The starting design was a 79-residue helical minibinder, and it had no well-defined way of sitting on its target, a bacterial TRAM domain-containing protein.

Target: MLRAVPHSARHDLILTLKSTGLRESIRLVGQRIDAFAHLRKLMGQPIHTLTQGKENTVLGFDGPTVLVATAKAPWGEPVEVADVQAALDRLSAGEEVEVTVESLGHRSAFVGAMLAQVPGAVVSKTRPRKVRIA

Starting design: DFRRAFRRFRRRFRRFFDAASSNSSSEFNRESKREAKDILSEMKDYLERHPSEDSEKSPMFEALYDFFKKMFEKFMKSQ

Backbone model:
């Protein structure tokens, strides 16, 4: 009978709860999504924007920028990787990120689409579109 | 320099599409087809003379080539 377990078993339960909490804290801290790695993984894949469904494709990088092809700019327009990183950091911290120019800057449609590619990301049905980790 | 070659081909690609978006004559389409083939051929020649020395640089160049080829094919079909 497990309920007859001696005092040391309750100690093990306390250590388990502390370890679980520590693992969650370490997991949250260690789950920063690197924007370069995220974008590189998506290179060459057509990704559709959340509101209007426009095709965006990562072509490559030029220093601190990622080059993003669209129908109007198939050669790729630069987007600051730092803008993608800041948005990924907000998402990883548990924020529900709005896909708007005010929240994500002038390339918000692309940045929002990149957030939606994060495993476990959920996109709101309402507008403005919002992205959060479920 | 590989990044300089990448930027040069990207600029030629941009100029091609800027010109193509402003002109749809049959004469322009013949000239555009030749120019696009020249860009694609020169990109392939560059890749052959400079085999991938960096696992990141060659995929970037191949992504640009594949995307340009795809967009060129779509453009020609819409004529």
């Amino acid at each position: 009978m497990l309920r007859a377990v001696p005092h040391s078993a309750r100690h093990d339960l306390i250590l388990t709860l502390k370890s679980t909490g520590l693992r969650e804290s370490i997991r949250l801290v260690g789950q920063r999504i690197d924007a370069f790695a995220h974008l590189r993984k998506l290179m060459g894949q057509p990704i559709h924007t959340l509101t209007q469904g426009k095709e965006n494709t990562v072509l490559g990088f030029d220093g601190p920028t990622v080059l993003v092809a669209t129908a109007k700019a198939p050669w790729g327009e630069p987007v600051e990787v730092a803008d993608v990183q800041a948005a990924l950091d907000r998402l990883s911290a548990g924020e529900e990120v709005e896909v708007t120019v005010e929240s994500l800057g002038h390339r918000s449609a692309f940045v929002g689409a990149m957030l939606a590619q994060v495993p476990g990301a959920v996109v709101s049905k309402t507008r403005p579109r919002k992205v959060r980790i479920a | 320099d590989f990044r300089r070659a990448f930027r040069r081909f990207r600029r030629r690609f941009r100029r091609f599409f800027d010109a193509a978006s402003s002109n749809s004559s049959s004469e322009f389409n013949r000239e555009s087809k030749r120019e696009a083939k020249d860009i694609l051929s020169e990109m392939k020649d560059y890749l052959e003379r400079h085999p991938s020395e960096d696992s990141e640089k060659s995929p970037m160049f191949e992504a640009l080539y594949d995307f340009f080829k795809k967009m060129f094919e779509k453009f020609m079909k819409s004529q």

All structures and effects on binding described here were computed, and none was measured. Each round changed the best design so far, called the reference.

The first round, R7Y, was predicted to leave binding about the same. Exchanging a positive charge for an aromatic ring on the binder's first helix still gave no reliable placement, and the starting design remained the reference.

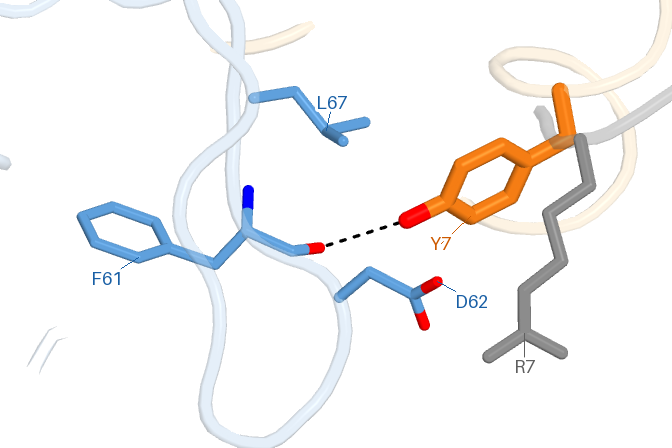
R7Y near target Phe61, Asp62 and Leu67, with the old side chain gray, the new one orange and target residues blue. Only one of the repeated predictions is pictured each time, with dashes for its possible hydrogen bonds; a bond that most other predictions lack is treated as absent in the text.

With E56F+M71H, the design was predicted to bind far better and became the reference. It now had a defined pose, with both replacements on its third helix. Phe56 lay against target Arg40 and Phe61, and His71 against Pro74 in a target loop. Rings at these separated positions may have helped seat the helix, though neither could be credited alone.

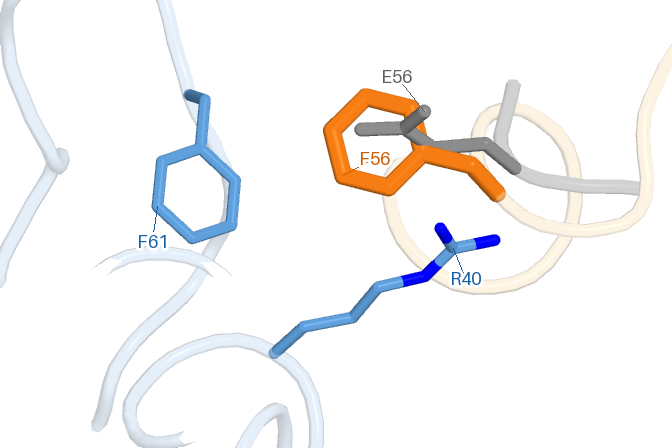
E56F beside target Arg40 and Phe61.

R7I+R10Q was strongly disfavored by the calculation. On the first helix, Arg7 had formed a salt bridge with target Asp62, while Arg10 lay on target Leu67 and Trp75 and hydrogen-bonded to the backbone of Trp75 and Gly76. Isoleucine cannot pair with an acid, and glutamine has less reach than arginine, which may explain why the pose became uncertain.

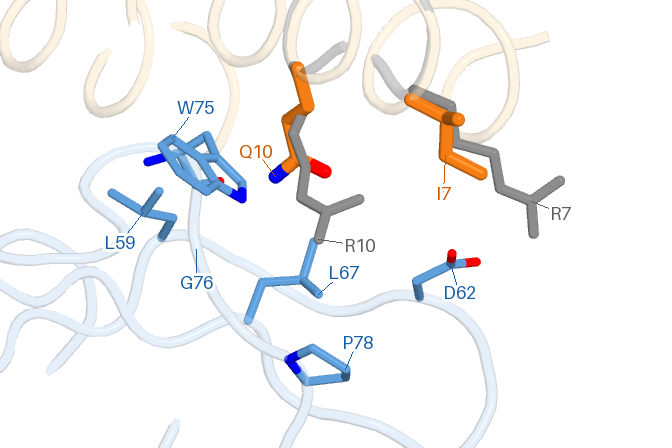
R7I+R10Q laid onto the earlier design's pose, with target Leu59, Asp62, Leu67, Trp75, Gly76 and Pro78.

The next round, A63V, gave what was expected to be a stronger binder, and it was carried forward. Ala63, on the third helix, had touched only target Leu59, whereas valine also reached target Met43 and Gly44. Its extra methyl groups probably filled space between strand and loop, outweighing the loss of Arg10's packing on target Trp75.

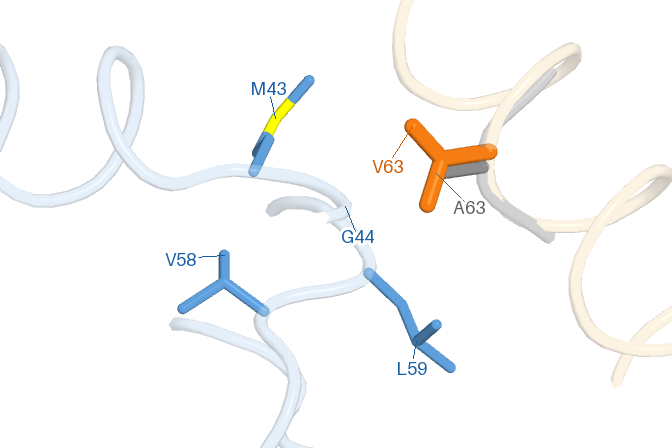
A63V among target Met43, Gly44, Val58 and Leu59.

F13I+M60I was predicted to bind much worse. The binder's Phe13 had rested on target Pro74 and Trp75, and its Met60 on target Met43, Gly60 and Phe61. The variant could not be placed reliably. Both positions stayed hydrophobic, so shape was the likely problem, since branched isoleucine offers neither a flat ring nor methionine's flexibility.

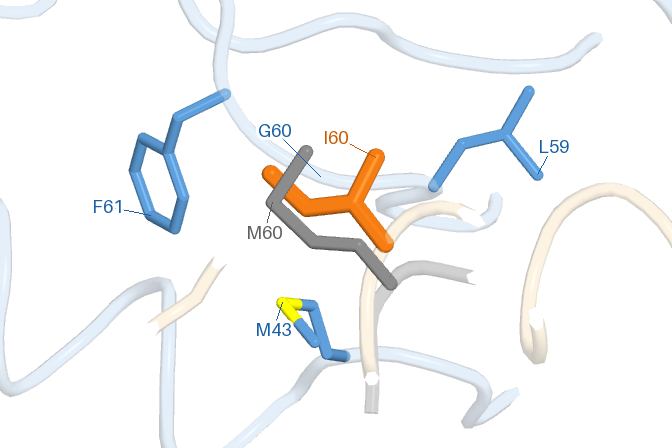
M60I with target Met43, Leu59, Gly60 and Phe61.

The calculation disfavored R14F. Phenylalanine touched target Trp75 just as arginine had, but Phe17, a turn along the first helix, lost its contact with target Pro74. The added ring may have disturbed how its neighbor met the loop.

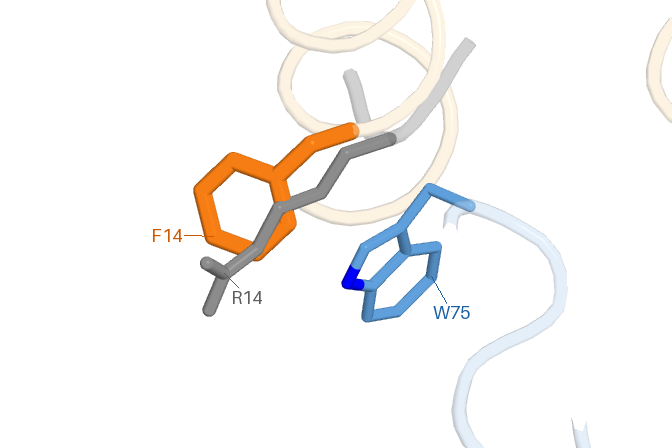
R14F next to target Trp75.

R14E+M60I was expected to be a far weaker binder. It reversed the charge beside target Trp75 and again removed the methionine lying across target Met43, Gly60 and Phe61. No dependable pose remained. Its recurrence made M60I the suspect, although it was not tested alone.

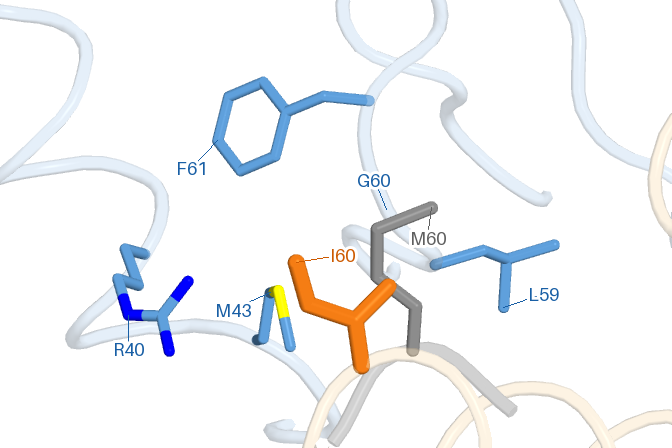
M60I with target Arg40, Met43, Leu59, Gly60 and Phe61.

R7K+P59R was favored by the calculation and became the reference. The binder's Pro59 had only grazed target Met43, but Arg59 packed against it and hydrogen-bonded to its backbone, and Phe56 now reached Met43 too. Removing proline may also have suited the third helix. Lys7 made no persistent contact, so the old salt bridge from this position to target Asp62 was dispensable here. The new contacts pointed to Arg59 as the source of the gain, without isolating it.

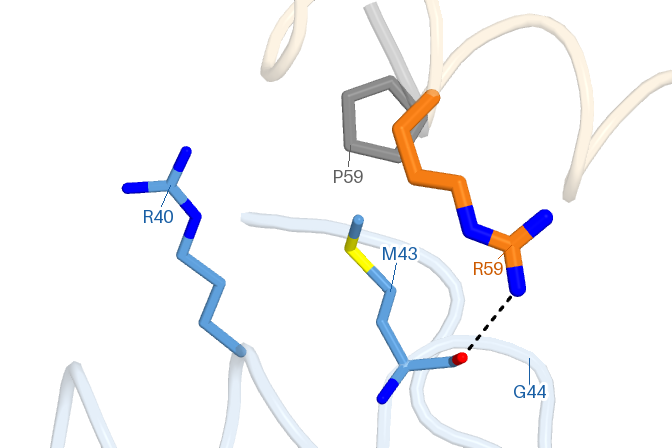
P59R beside target Arg40, Met43 and Gly44.

Predicted binding was essentially unchanged by F17Y. Tyrosine kept the ring's contacts with target Pro74 and Trp75 and added a hydrogen bond to the backbone of target Ala71. That bond may only have repaid the cost of taking the hydroxyl out of water, and Phe17 stayed.

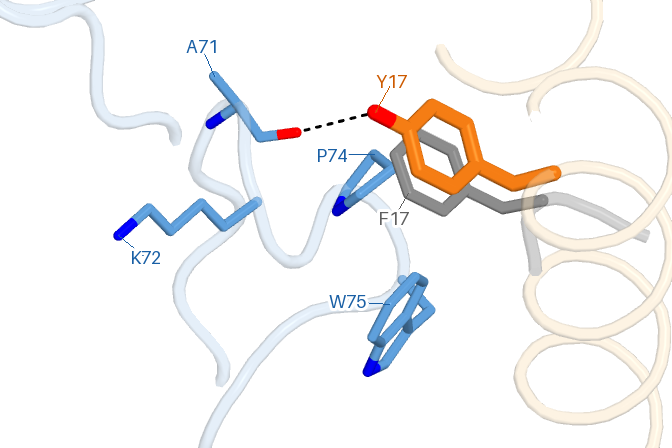
F17Y with target Ala71, Lys72, Pro74 and Trp75.

S21Q+F56E was also predicted to bind about as well as the reference, which was kept. Position 21, on the first helix, made no lasting contact either way. Glu56 gave up the ring's packing on target Met43 and Phe61 but formed a salt bridge with target Arg40, whose backbone also gained a hydrogen bond from Arg59. Polar contacts apparently compensated, so phenylalanine was not essential in this background.

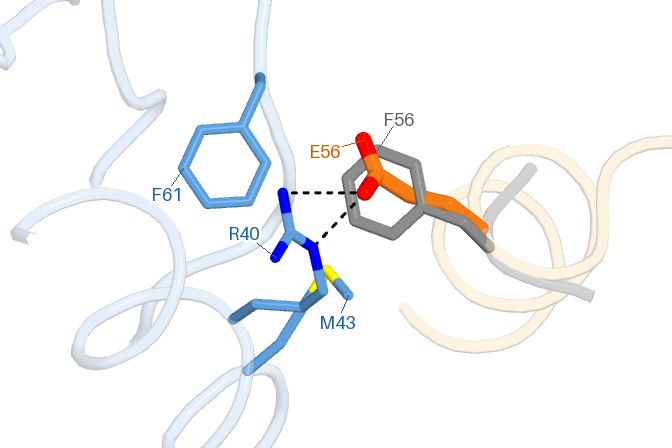
F56E with target Arg40, Met43 and Phe61.

For F13W+R59Y, the prediction was worse binding. Trp13 did not hold the contacts Phe13 had made with target Pro74 and Trp75, and Tyr59 touched target Met43 without the backbone hydrogen bond. Along the third helix, Leu64 gained packing on target Leu59 and Phe68 on Pro74 and Trp75, while His71 left Pro74. The bulkier rings seemed to have shifted the fit without improving it.

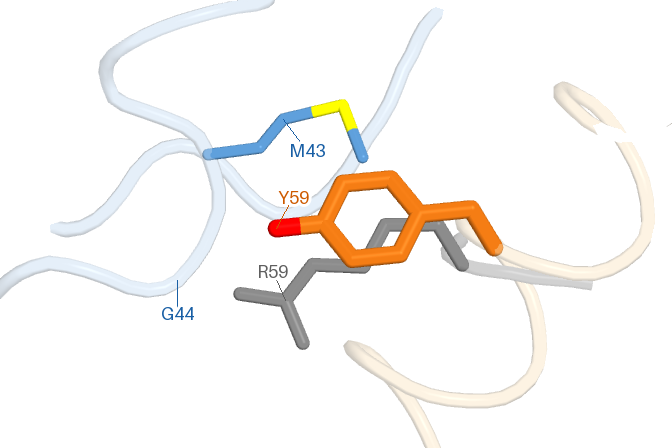
R59Y beside target Met43 and Gly44.

The calculation heavily disfavored F13V+F56D. Val13 reached target Trp75 but not Pro74, and the binder's Phe6 lost target Leu67. Asp56 paired with target Arg40 while giving up Met43 and Phe61. Because glutamate had made a similar trade harmlessly, suspicion fell on the missing ring at 13, though aspartate's shorter reach and poorer helix propensity could have contributed.

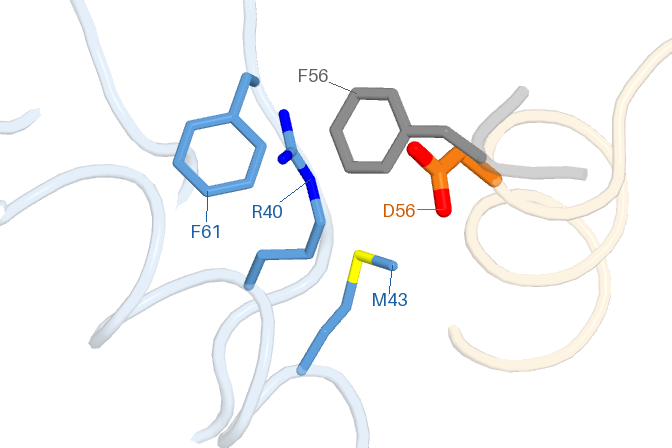
F56D with target Arg40, Met43 and Phe61.

M60Y+L64Q produced what was expected to be a much weaker binder. Tyr60 still touched target Met43 and Gly60, but met Phe61 through a backbone hydrogen bond in place of packing, and Phe56 lost Phe61 as well. Position 64 only brushed target Leu59 before and after. A rigid ring probably fitted this site less well than methionine, although the polar Gln64 might also have unsettled the binder's own fold.

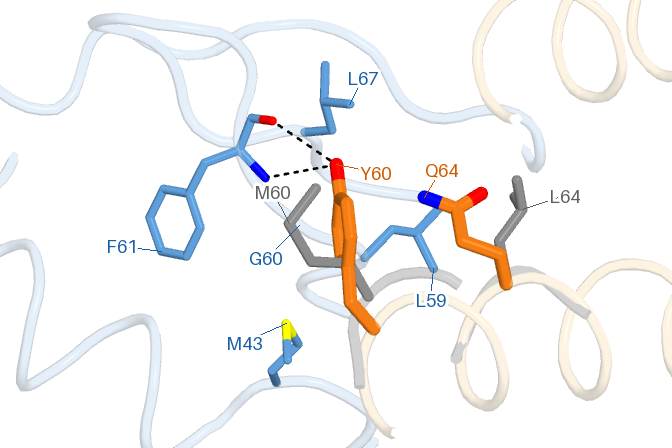
M60Y+L64Q with target Met43, Leu59, Gly60, Phe61 and Leu67.

R14E+F67V made little difference to predicted binding and was not adopted. Glu14 still lay against target Trp75, suggesting that positive charge was unnecessary there and adding to the case against M60I. On the third helix, Val67 kept target Leu59 and Pro74 but lost Thr57 and Ala69. The contacts did not explain why that loss cost so little.

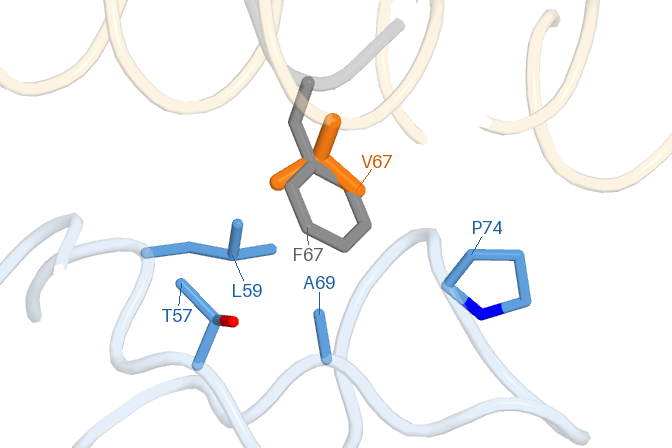
F67V among target Thr57, Leu59, Ala69 and Pro74.

F56K+R59G was predicted to bind worse. Lys56 had no stable contact where phenylalanine had covered target Arg40, Met43 and Phe61, perhaps because Arg40 repelled it. Gly59 scarcely reached target Met43 and lost the hydrogen bond, and glycine also tends to loosen helices.

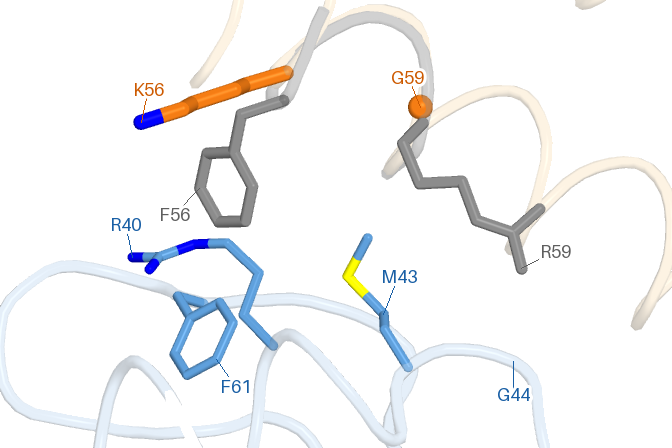
F56K+R59G with target Arg40, Met43, Gly44 and Phe61.

The calculation was largely indifferent to F17V, and the reference stood. Valine still touched target Pro74 and Trp75, although Arg59 lost its hydrogen bond to target Met43. Position 17 apparently did not need a ring to meet this loop.

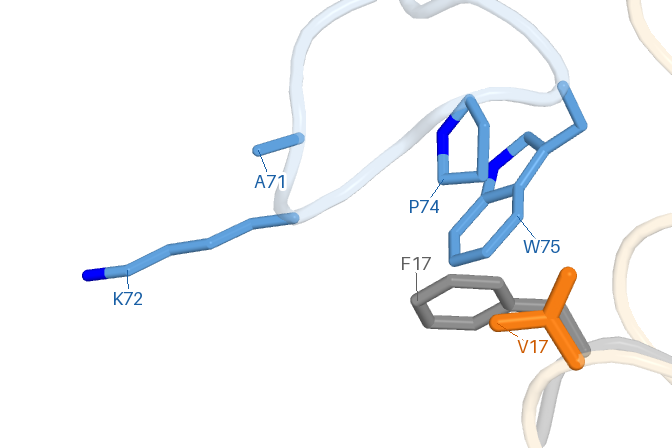
F17V with target Ala71, Lys72, Pro74 and Trp75.

The best design overall was the one reached in round eight, carrying R7K+E56F+P59R+A63V+M71H. It had a confidently modelled interface and was predicted to bind far better than the start.

Final design: DFRRAFKRFRRRFRRFFDAASSNSSSEFNRESKREAKDILSEMKDYLERHPSEDSFKSRMFEVLYDFFKKHFEKFMKSQ

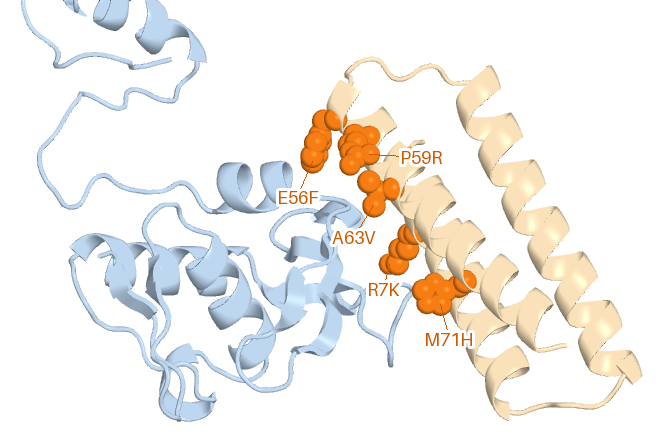
The final complex, with the target pale blue, the binder pale orange and side chains that differ from the start as orange spheres.

The predictions favored a binder whose third helix lay across the target's strands and the Arg40 to Gly44 region. They favored flexible, hydrophobic Met60 against target Met43, Gly60 and Phe61, and compact Val63 against target Gly44 and Leu59. Arg59 supplied packing and a backbone hydrogen bond at target Met43. Position 56 accepted either phenylalanine or a glutamate paired with target Arg40. Farther along, a hydrophobic residue at 67 covered target Leu59 and Pro74, with His71 also on Pro74.

On the first helix, the predictions favored keeping Phe13 against target Pro74 and Trp75, and Arg10 bonded to the backbone of Trp75 and Gly76. Phe6 covered target Leu67, and Arg3 paired with target Asp62. Position 17 tolerated phenylalanine, tyrosine or valine, and 14 tolerated arginine or glutamate but not phenylalanine.

The calculation disfavored variants with isoleucine, valine or tryptophan at 13, isoleucine or tyrosine at 60, glutamine at 10, lysine or aspartate at 56, and tyrosine or glycine at 59. All of those came in paired replacements, so the individual blame remained an inference. Overall, close-fitting side chains were favored, and an added hydrogen bond or a larger ring did not by itself promise better predicted binding.